How can an antibody grip a surface that mixes oily and aromatic side chains with charges and exposed backbone? Covering a polar group costs it its water, so each contact has to repay that loss. This site belongs to a STAS/SEC14 domain-containing protein from Streptomycetaceae. All structures and effects on binding here come from computation and have not been tested by experiment.

Target: MTTELDRDDFGRITHDPATGRLELEWFESTANMTDQDFRRSLDRLAELAEEHRPRHVVIDVTLFGFAPGPDTAHWREETIIPRYNDAGIEKFGFVMPPGSPPSGEPVPEPGADFPTGWFASRAALEAWLKQP

Starting antibody Fv: VH: QVQLVQSGAEVKKPGASVKVSCKASGYDVTKHLMNWVRQAPGQGLEWMGNIKFYNGDTNYNEKFKNRVTMTRDTSTSTVYMELSSLRSEDTAVYYCAREVRLYLDYWGQGTLVTVSS VL: DIVMTQSPDSLAVSLGERATINCKSSQSLYFKEFNQDLLTWYQQKPGQPPKLLIYWASTRYSGVPDRFSGSGSGTDFTLTISSLQAEDVAVYYCQNGLDGTRTFGGGTKVEIK

HC and LC mark the antibody's heavy and light chains, each numbered sequentially, and residues without either label belong to the target. Each mutant is compared with the template, the best design so far.

## LC position 34

In CDR-L1, LC Phe34 rests against Val61 and Phe64. What happens on swapping LC Phe34 to Leu?

Result: The predicted effect is strongly negative, and the starting design remains the template. The model cannot place the mutant reliably, so its contacts offer no explanation.

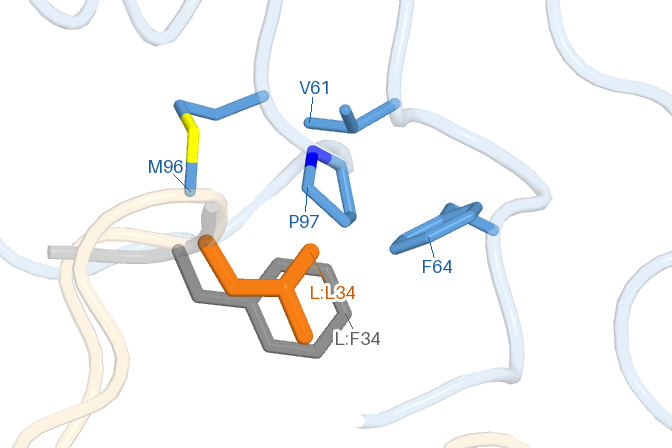
LC Phe34 to Leu near Val61, Phe64, Met96 and Pro97, with the old side chain gray, the new one orange and the target blue. These views use one predicted model apiece and draw its polar contacts as dashes; the text goes by what most predictions agree on, which may be fewer bonds.

## Both CDR1 loops

HC Lys31 lies against Glu28 and Ser29. LC Lys32 forms a salt bridge with Glu109 and a backbone hydrogen bond to Trp118, but sits near the like-charged Arg76. What if HC Lys31 to Leu and LC Lys32 to Phe accompany LC Phe34 to Leu?

Result: This mutant scores far above the template and replaces it. HC Leu31 keeps the same neighbors, and LC Leu34 touches Val61. LC Phe32 retains the backbone bond and packs against Arg76, Phe94, Glu109 and Trp118. Removing repulsion while adding a ring may outweigh the lost salt bridge, though the credit cannot be divided. A swap that fares badly alone can thus belong to a favorable combination.

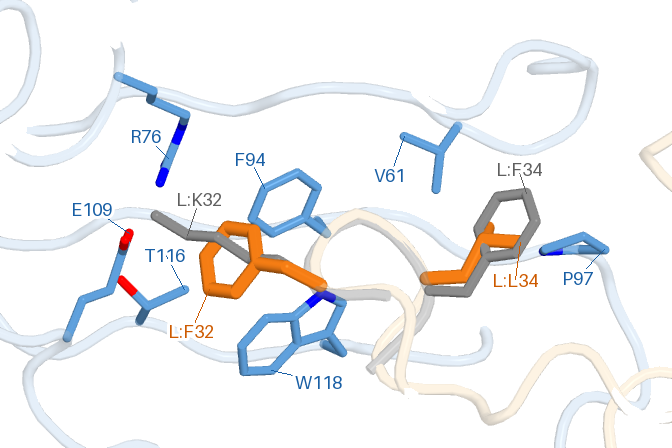
LC Lys32 to Phe and LC Phe34 to Leu, with Val61, Arg76, Phe94, Glu109 and Trp118.

## LC position 56

LC Trp56, in CDR-L2, leans on Pro97. How does LC Trp56 to Lys fare?

Result: It is far inferior by the score and is dropped. The lysine only grazes Ser100, and HC Leu31 loses contact with Ser29. A flat aromatic face probably suits the proline ring better than a flexible, charged chain.

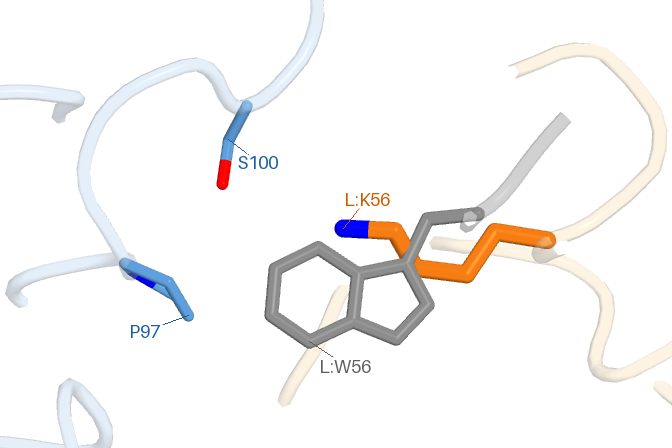
LC Trp56 to Lys beside Pro97 and Ser100.

## HC position 54

HC Tyr54, in CDR-H2, sits against Asn32. What does HC Tyr54 to Asn do?

Result: The predicted effect is neutral, so the tyrosine stays. Asparagine makes the same contact, suggesting that no ring is needed here.

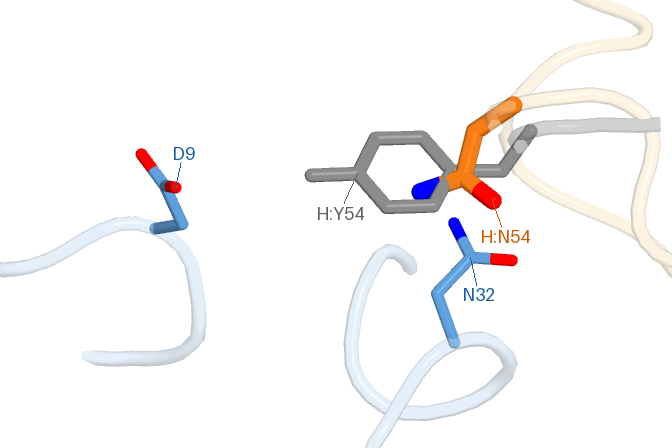
HC Tyr54 to Asn near Asp9 and Asn32.

## LC position 59

LC Thr59, in CDR-L2, brushes Gly99 and Pro101. Does LC Thr59 to Val, trading a hydroxyl for a methyl, make a difference?

Result: The mutant scores level with the template and is not kept. Valine packs against Pro101, apparently for little net gain.

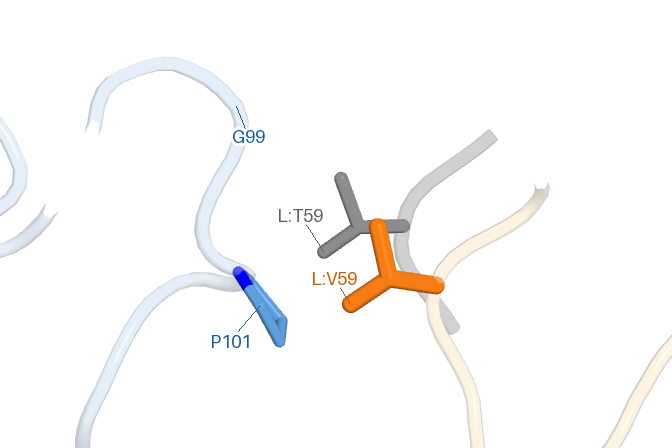
LC Thr59 to Val beside Gly99 and Pro101.

## LC position 32

LC Phe32 lies among Arg76, Phe94, Glu109 and Trp118. What follows from LC Phe32 to Ser?

Result: The score falls far below the template's, and phenylalanine stays. Serine hydrogen-bonds to Arg76 and keeps the backbone bond to Trp118, but the ring's packing is gone. HC Leu33, HC Leu102 and LC Phe31 also lose contacts with Ala31, Gly65 and Ala67, respectively. The ring may therefore help seat the whole antibody.

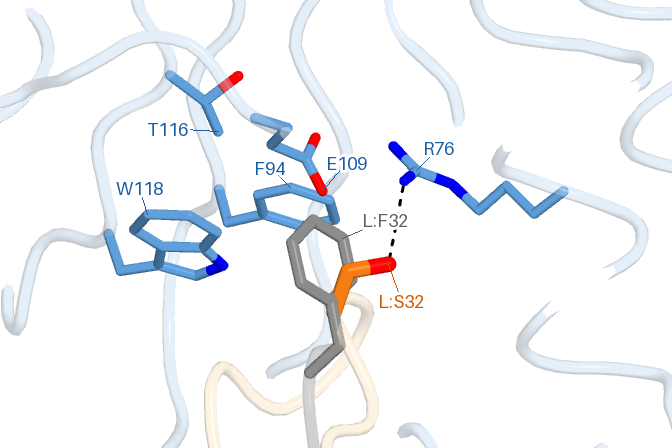
LC Phe32 to Ser with Arg76, Phe94, Glu109 and Trp118.

## LC positions 32 and 35

LC Phe32 and LC Asn35 both touch Trp118, and the asparagine also hydrogen-bonds to Ser103. What about LC Phe32 to Met with LC Asn35 to Arg?

Result: The predicted effect is large and negative, leaving the template unchanged. Methionine packs only against Glu109 and loses the backbone bond. Arginine touches Trp118 without bonding to Ser103, and LC Glu33 loses Phe64. The missing ring is a plausible cause, but either swap could be responsible.

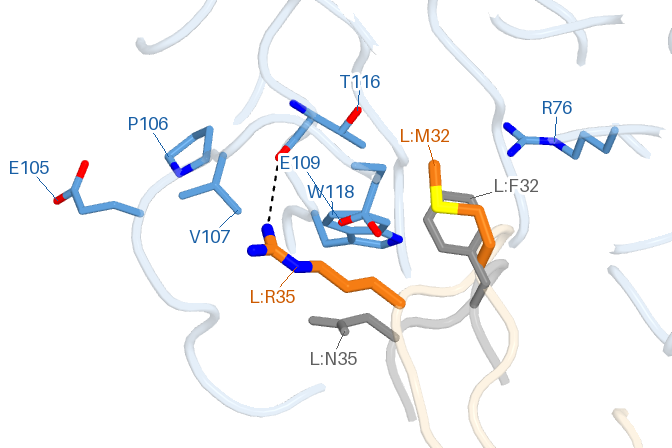
LC Phe32 to Met and LC Asn35 to Arg near Arg76, Glu109 and Trp118.

## HC position 101 and LC position 33

In the template, HC Arg101 of CDR-H3 touches Leu63. LC Glu33 lies against Phe38 and Phe64 and has a backbone bond to Trp118. How do HC Arg101 to Tyr and LC Glu33 to Met perform together?

Result: The pair scores far below the template and is discarded. Tyrosine bonds to the Thr62 backbone and touches Pro97. Methionine nestles among Trp26, Phe38, Ile59, Val61, Phe64 and Phe94, while LC Leu34 gains Met96. However, position 33 loses its backbone bond, and LC Asn35 its bond to Ser103. The extra packing may come at the cost of displacing the loop, though neither swap is isolated.

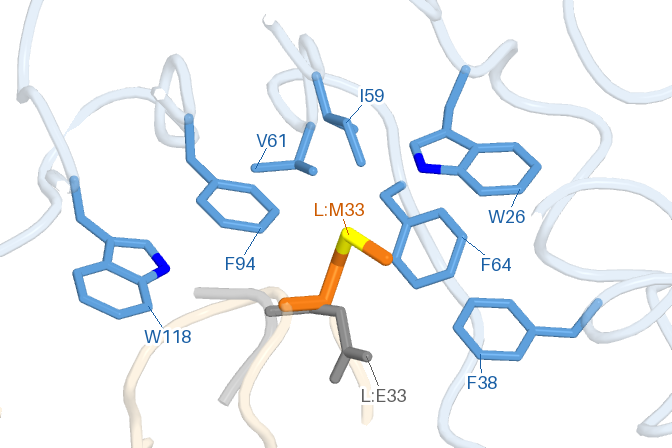
LC Glu33 to Met among Trp26, Phe38, Ile59, Val61, Phe64, Phe94 and Trp118.

## HC position 32 and LC position 58

HC His32 hydrogen-bonds to Glu28, while LC Ser58 just reaches Pro101. What comes of HC His32 to Gln with LC Ser58 to Gly?

Result: By the score, this mutant is greatly inferior, and neither swap is kept. Glutamine hardly meets Glu28, and glycine makes no lasting contact. The lost hydrogen bond is the likelier cause, although glycine could also loosen CDR-L2.

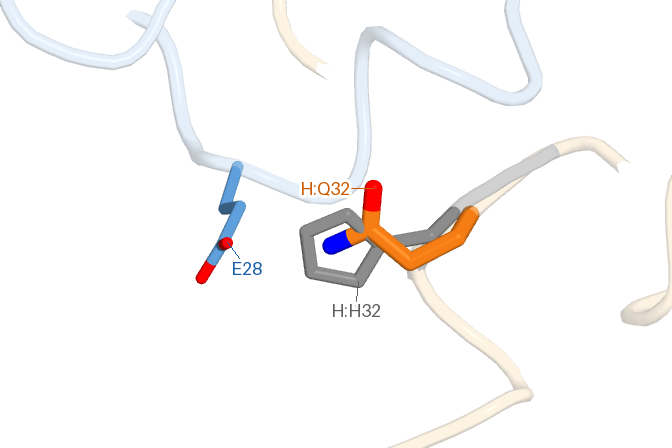
HC His32 to Gln beside Glu28.

## HC position 101

HC Arg101 packs against Leu63 with no salt bridge to the target. What is the effect of HC Arg101 to Gln alone?

Result: The predicted effect is positive, and this becomes the template. Glutamine keeps the Leu63 contact and hydrogen-bonds to the backbone of Thr62 and Phe64. Its neutral amide can both donate and accept hydrogen bonds, which probably suits this exposed backbone.

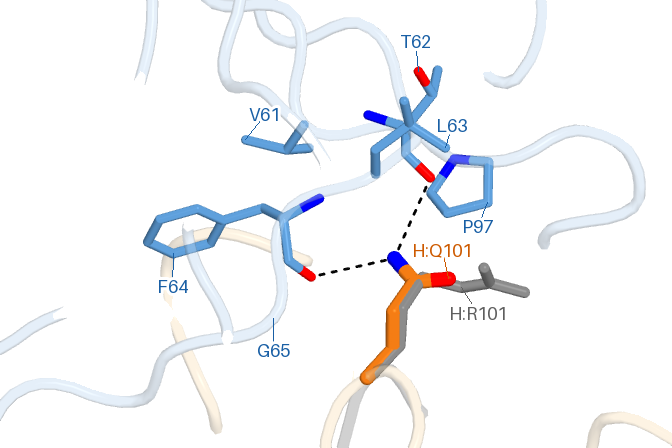
HC Arg101 to Gln alongside Thr62, Leu63 and Phe64.

## HC position 54 and LC positions 32 and 33

HC Tyr54 meets Asn32, LC Phe32 lies between Arg76 and Trp118, and LC Glu33 touches Phe64 and makes a backbone bond to Trp118. How does a mutant combining HC Tyr54 to Ala, LC Phe32 to Leu and LC Glu33 to Gln compare?

Result: It scores below the template and is set aside. Alanine scarcely reaches Asn32. Leucine preserves most of the ring's contacts but loses Arg76, and glutamine keeps Phe64 without the backbone bond. These small losses may add up.

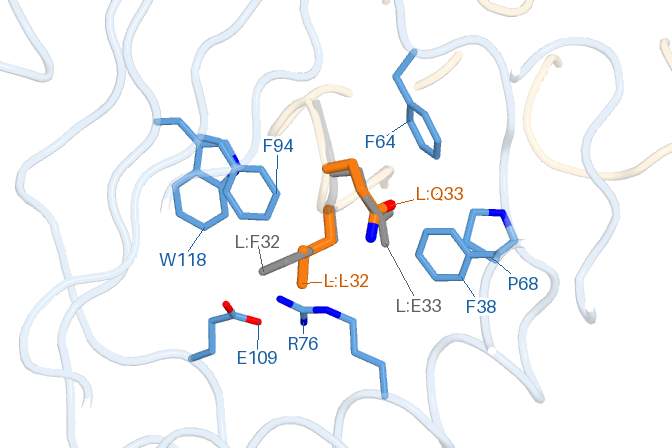
LC Phe32 to Leu and LC Glu33 to Gln near Phe64, Arg76, Phe94 and Trp118.

## HC positions 30 and 31

HC Thr30 makes a backbone hydrogen bond to Asn32, and HC Leu31 rests on Glu28 and Ser29. What happens with HC Thr30 to Gly and HC Leu31 to Arg?

Result: The predicted effect is sharply negative, so the template stands. No trustworthy bound arrangement emerges, leaving the cause open. Glycine might make the loop too flexible, or arginine might fit poorly despite the nearby glutamate.

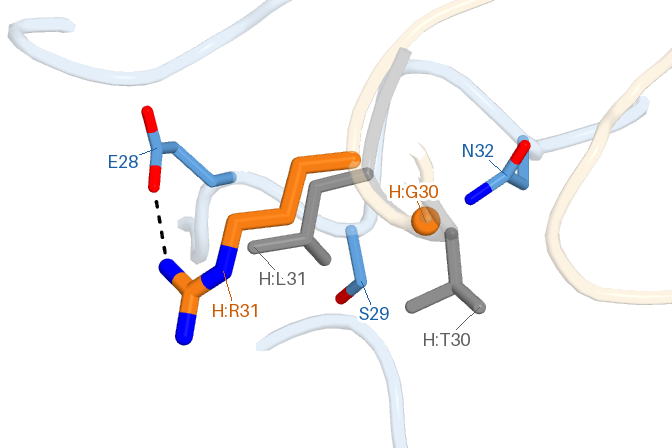
HC Thr30 to Gly and HC Leu31 to Arg near Glu28, Ser29 and Asn32.

## LC positions 35 and 58

LC Asn35 bonds to Ser103 and touches Trp118, while LC Ser58 skims Pro101. Do LC Asn35 to Asp and LC Ser58 to Gln shift the balance?

Result: The score is essentially unchanged, and the template is retained. Aspartate reproduces the asparagine's contacts, and glutamine packs against Pro101. Both swaps seem tolerated, unless their effects cancel.

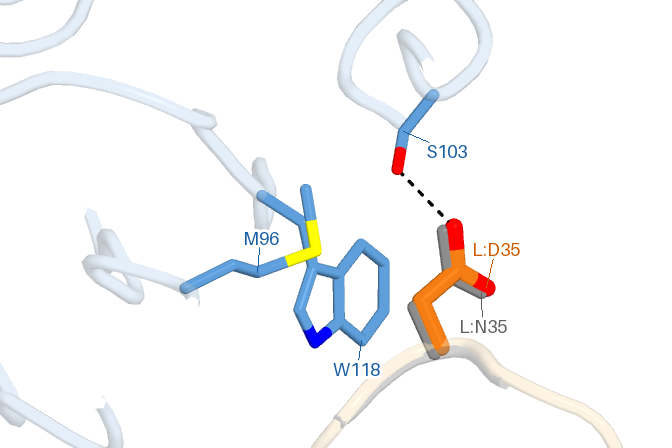
LC Asn35 to Asp with Met96, Ser103 and Trp118.

## LC positions 35 and 36

Next to LC Asn35, with its Ser103 bond and Trp118 contact, LC Gln36 lies against Pro101. What about LC Asn35 to Gly with LC Gln36 to Leu?

Result: The mutant is superior by the score and becomes the template. Glycine gives up the bond and only brushes Met96 and Trp118, while leucine packs against Met96 and Pro101. LC Phe31 gains Phe66. LC Phe32 trades its packing against Phe94, Glu109 and Trp118 for Phe38 and Ala73. Glycine may let the loop resettle as leucine covers a nonpolar patch, but their contributions cannot be separated.

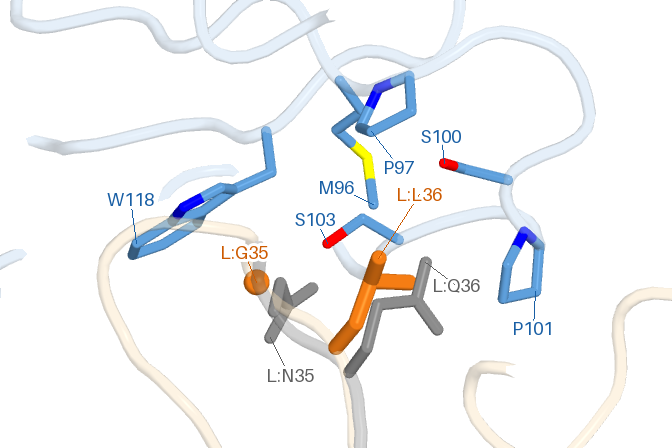
LC Asn35 to Gly and LC Gln36 to Leu near Met96, Pro101, Ser103 and Trp118.

## What the target asks of a binder

That last template is the best design overall. It scores far above the start, and its interface is predicted with confidence. It carries HC Leu31 and Gln101, and LC Phe32, Leu34, Gly35 and Leu36.

Final design: VH: QVQLVQSGAEVKKPGASVKVSCKASGYDVTLHLMNWVRQAPGQGLEWMGNIKFYNGDTNYNEKFKNRVTMTRDTSTSTVYMELSSLRSEDTAVYYCAREVQLYLDYWGQGTLVTVSS VL: DIVMTQSPDSLAVSLGERATINCKSSQSLYFFELGLDLLTWYQQKPGQPPKLLIYWASTRYSGVPDRFSGSGSGTDFTLTISSLQAEDVAVYYCQNGLDGTRTFGGGTKVEIK

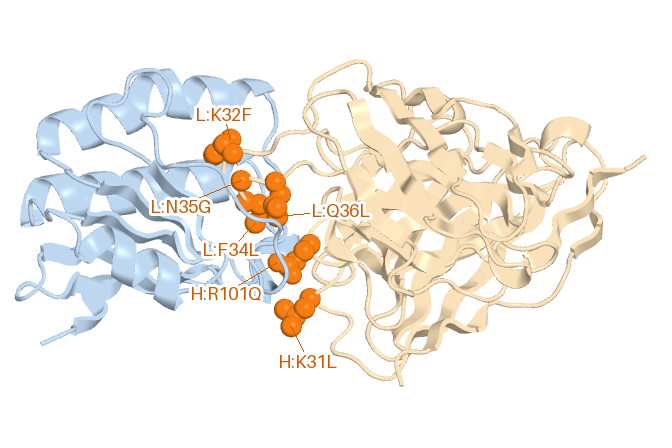
The final complex, with the target pale blue, the antibody pale orange and side chains that differ from the start as orange spheres.

The predictions favor a largely nonpolar CDR-L1, with an aromatic ring at LC 32 beside Arg76 and a backbone bond to Trp118. LC Phe31 and HC Leu102 cover the stretch from Phe64 to Pro68. LC Glu33 supplies a polar partner for Trp26 in the final model. Leucine at LC 34 and the LC Gly35 and Leu36 pair are supported only in combination.

Elsewhere, the models prefer tryptophan at LC 56 against Pro97 and a neutral amide at HC 101 for the backbone of Thr62 and Phe64. HC Thr30, Leu31, His32 and Lys52 are best left in place near the stretch from Glu28 to Met33, although the histidine's bond is not seen in the final model and the lysine is never varied. HC 54 and LC 59 each tolerate the single swap tried.

The predictions argue against serine at LC 32, lysine at LC 56, and leucine at LC 34 on its own. They also caution against adding packing or charge at the expense of the hydrogen bonds that appear to position the loops.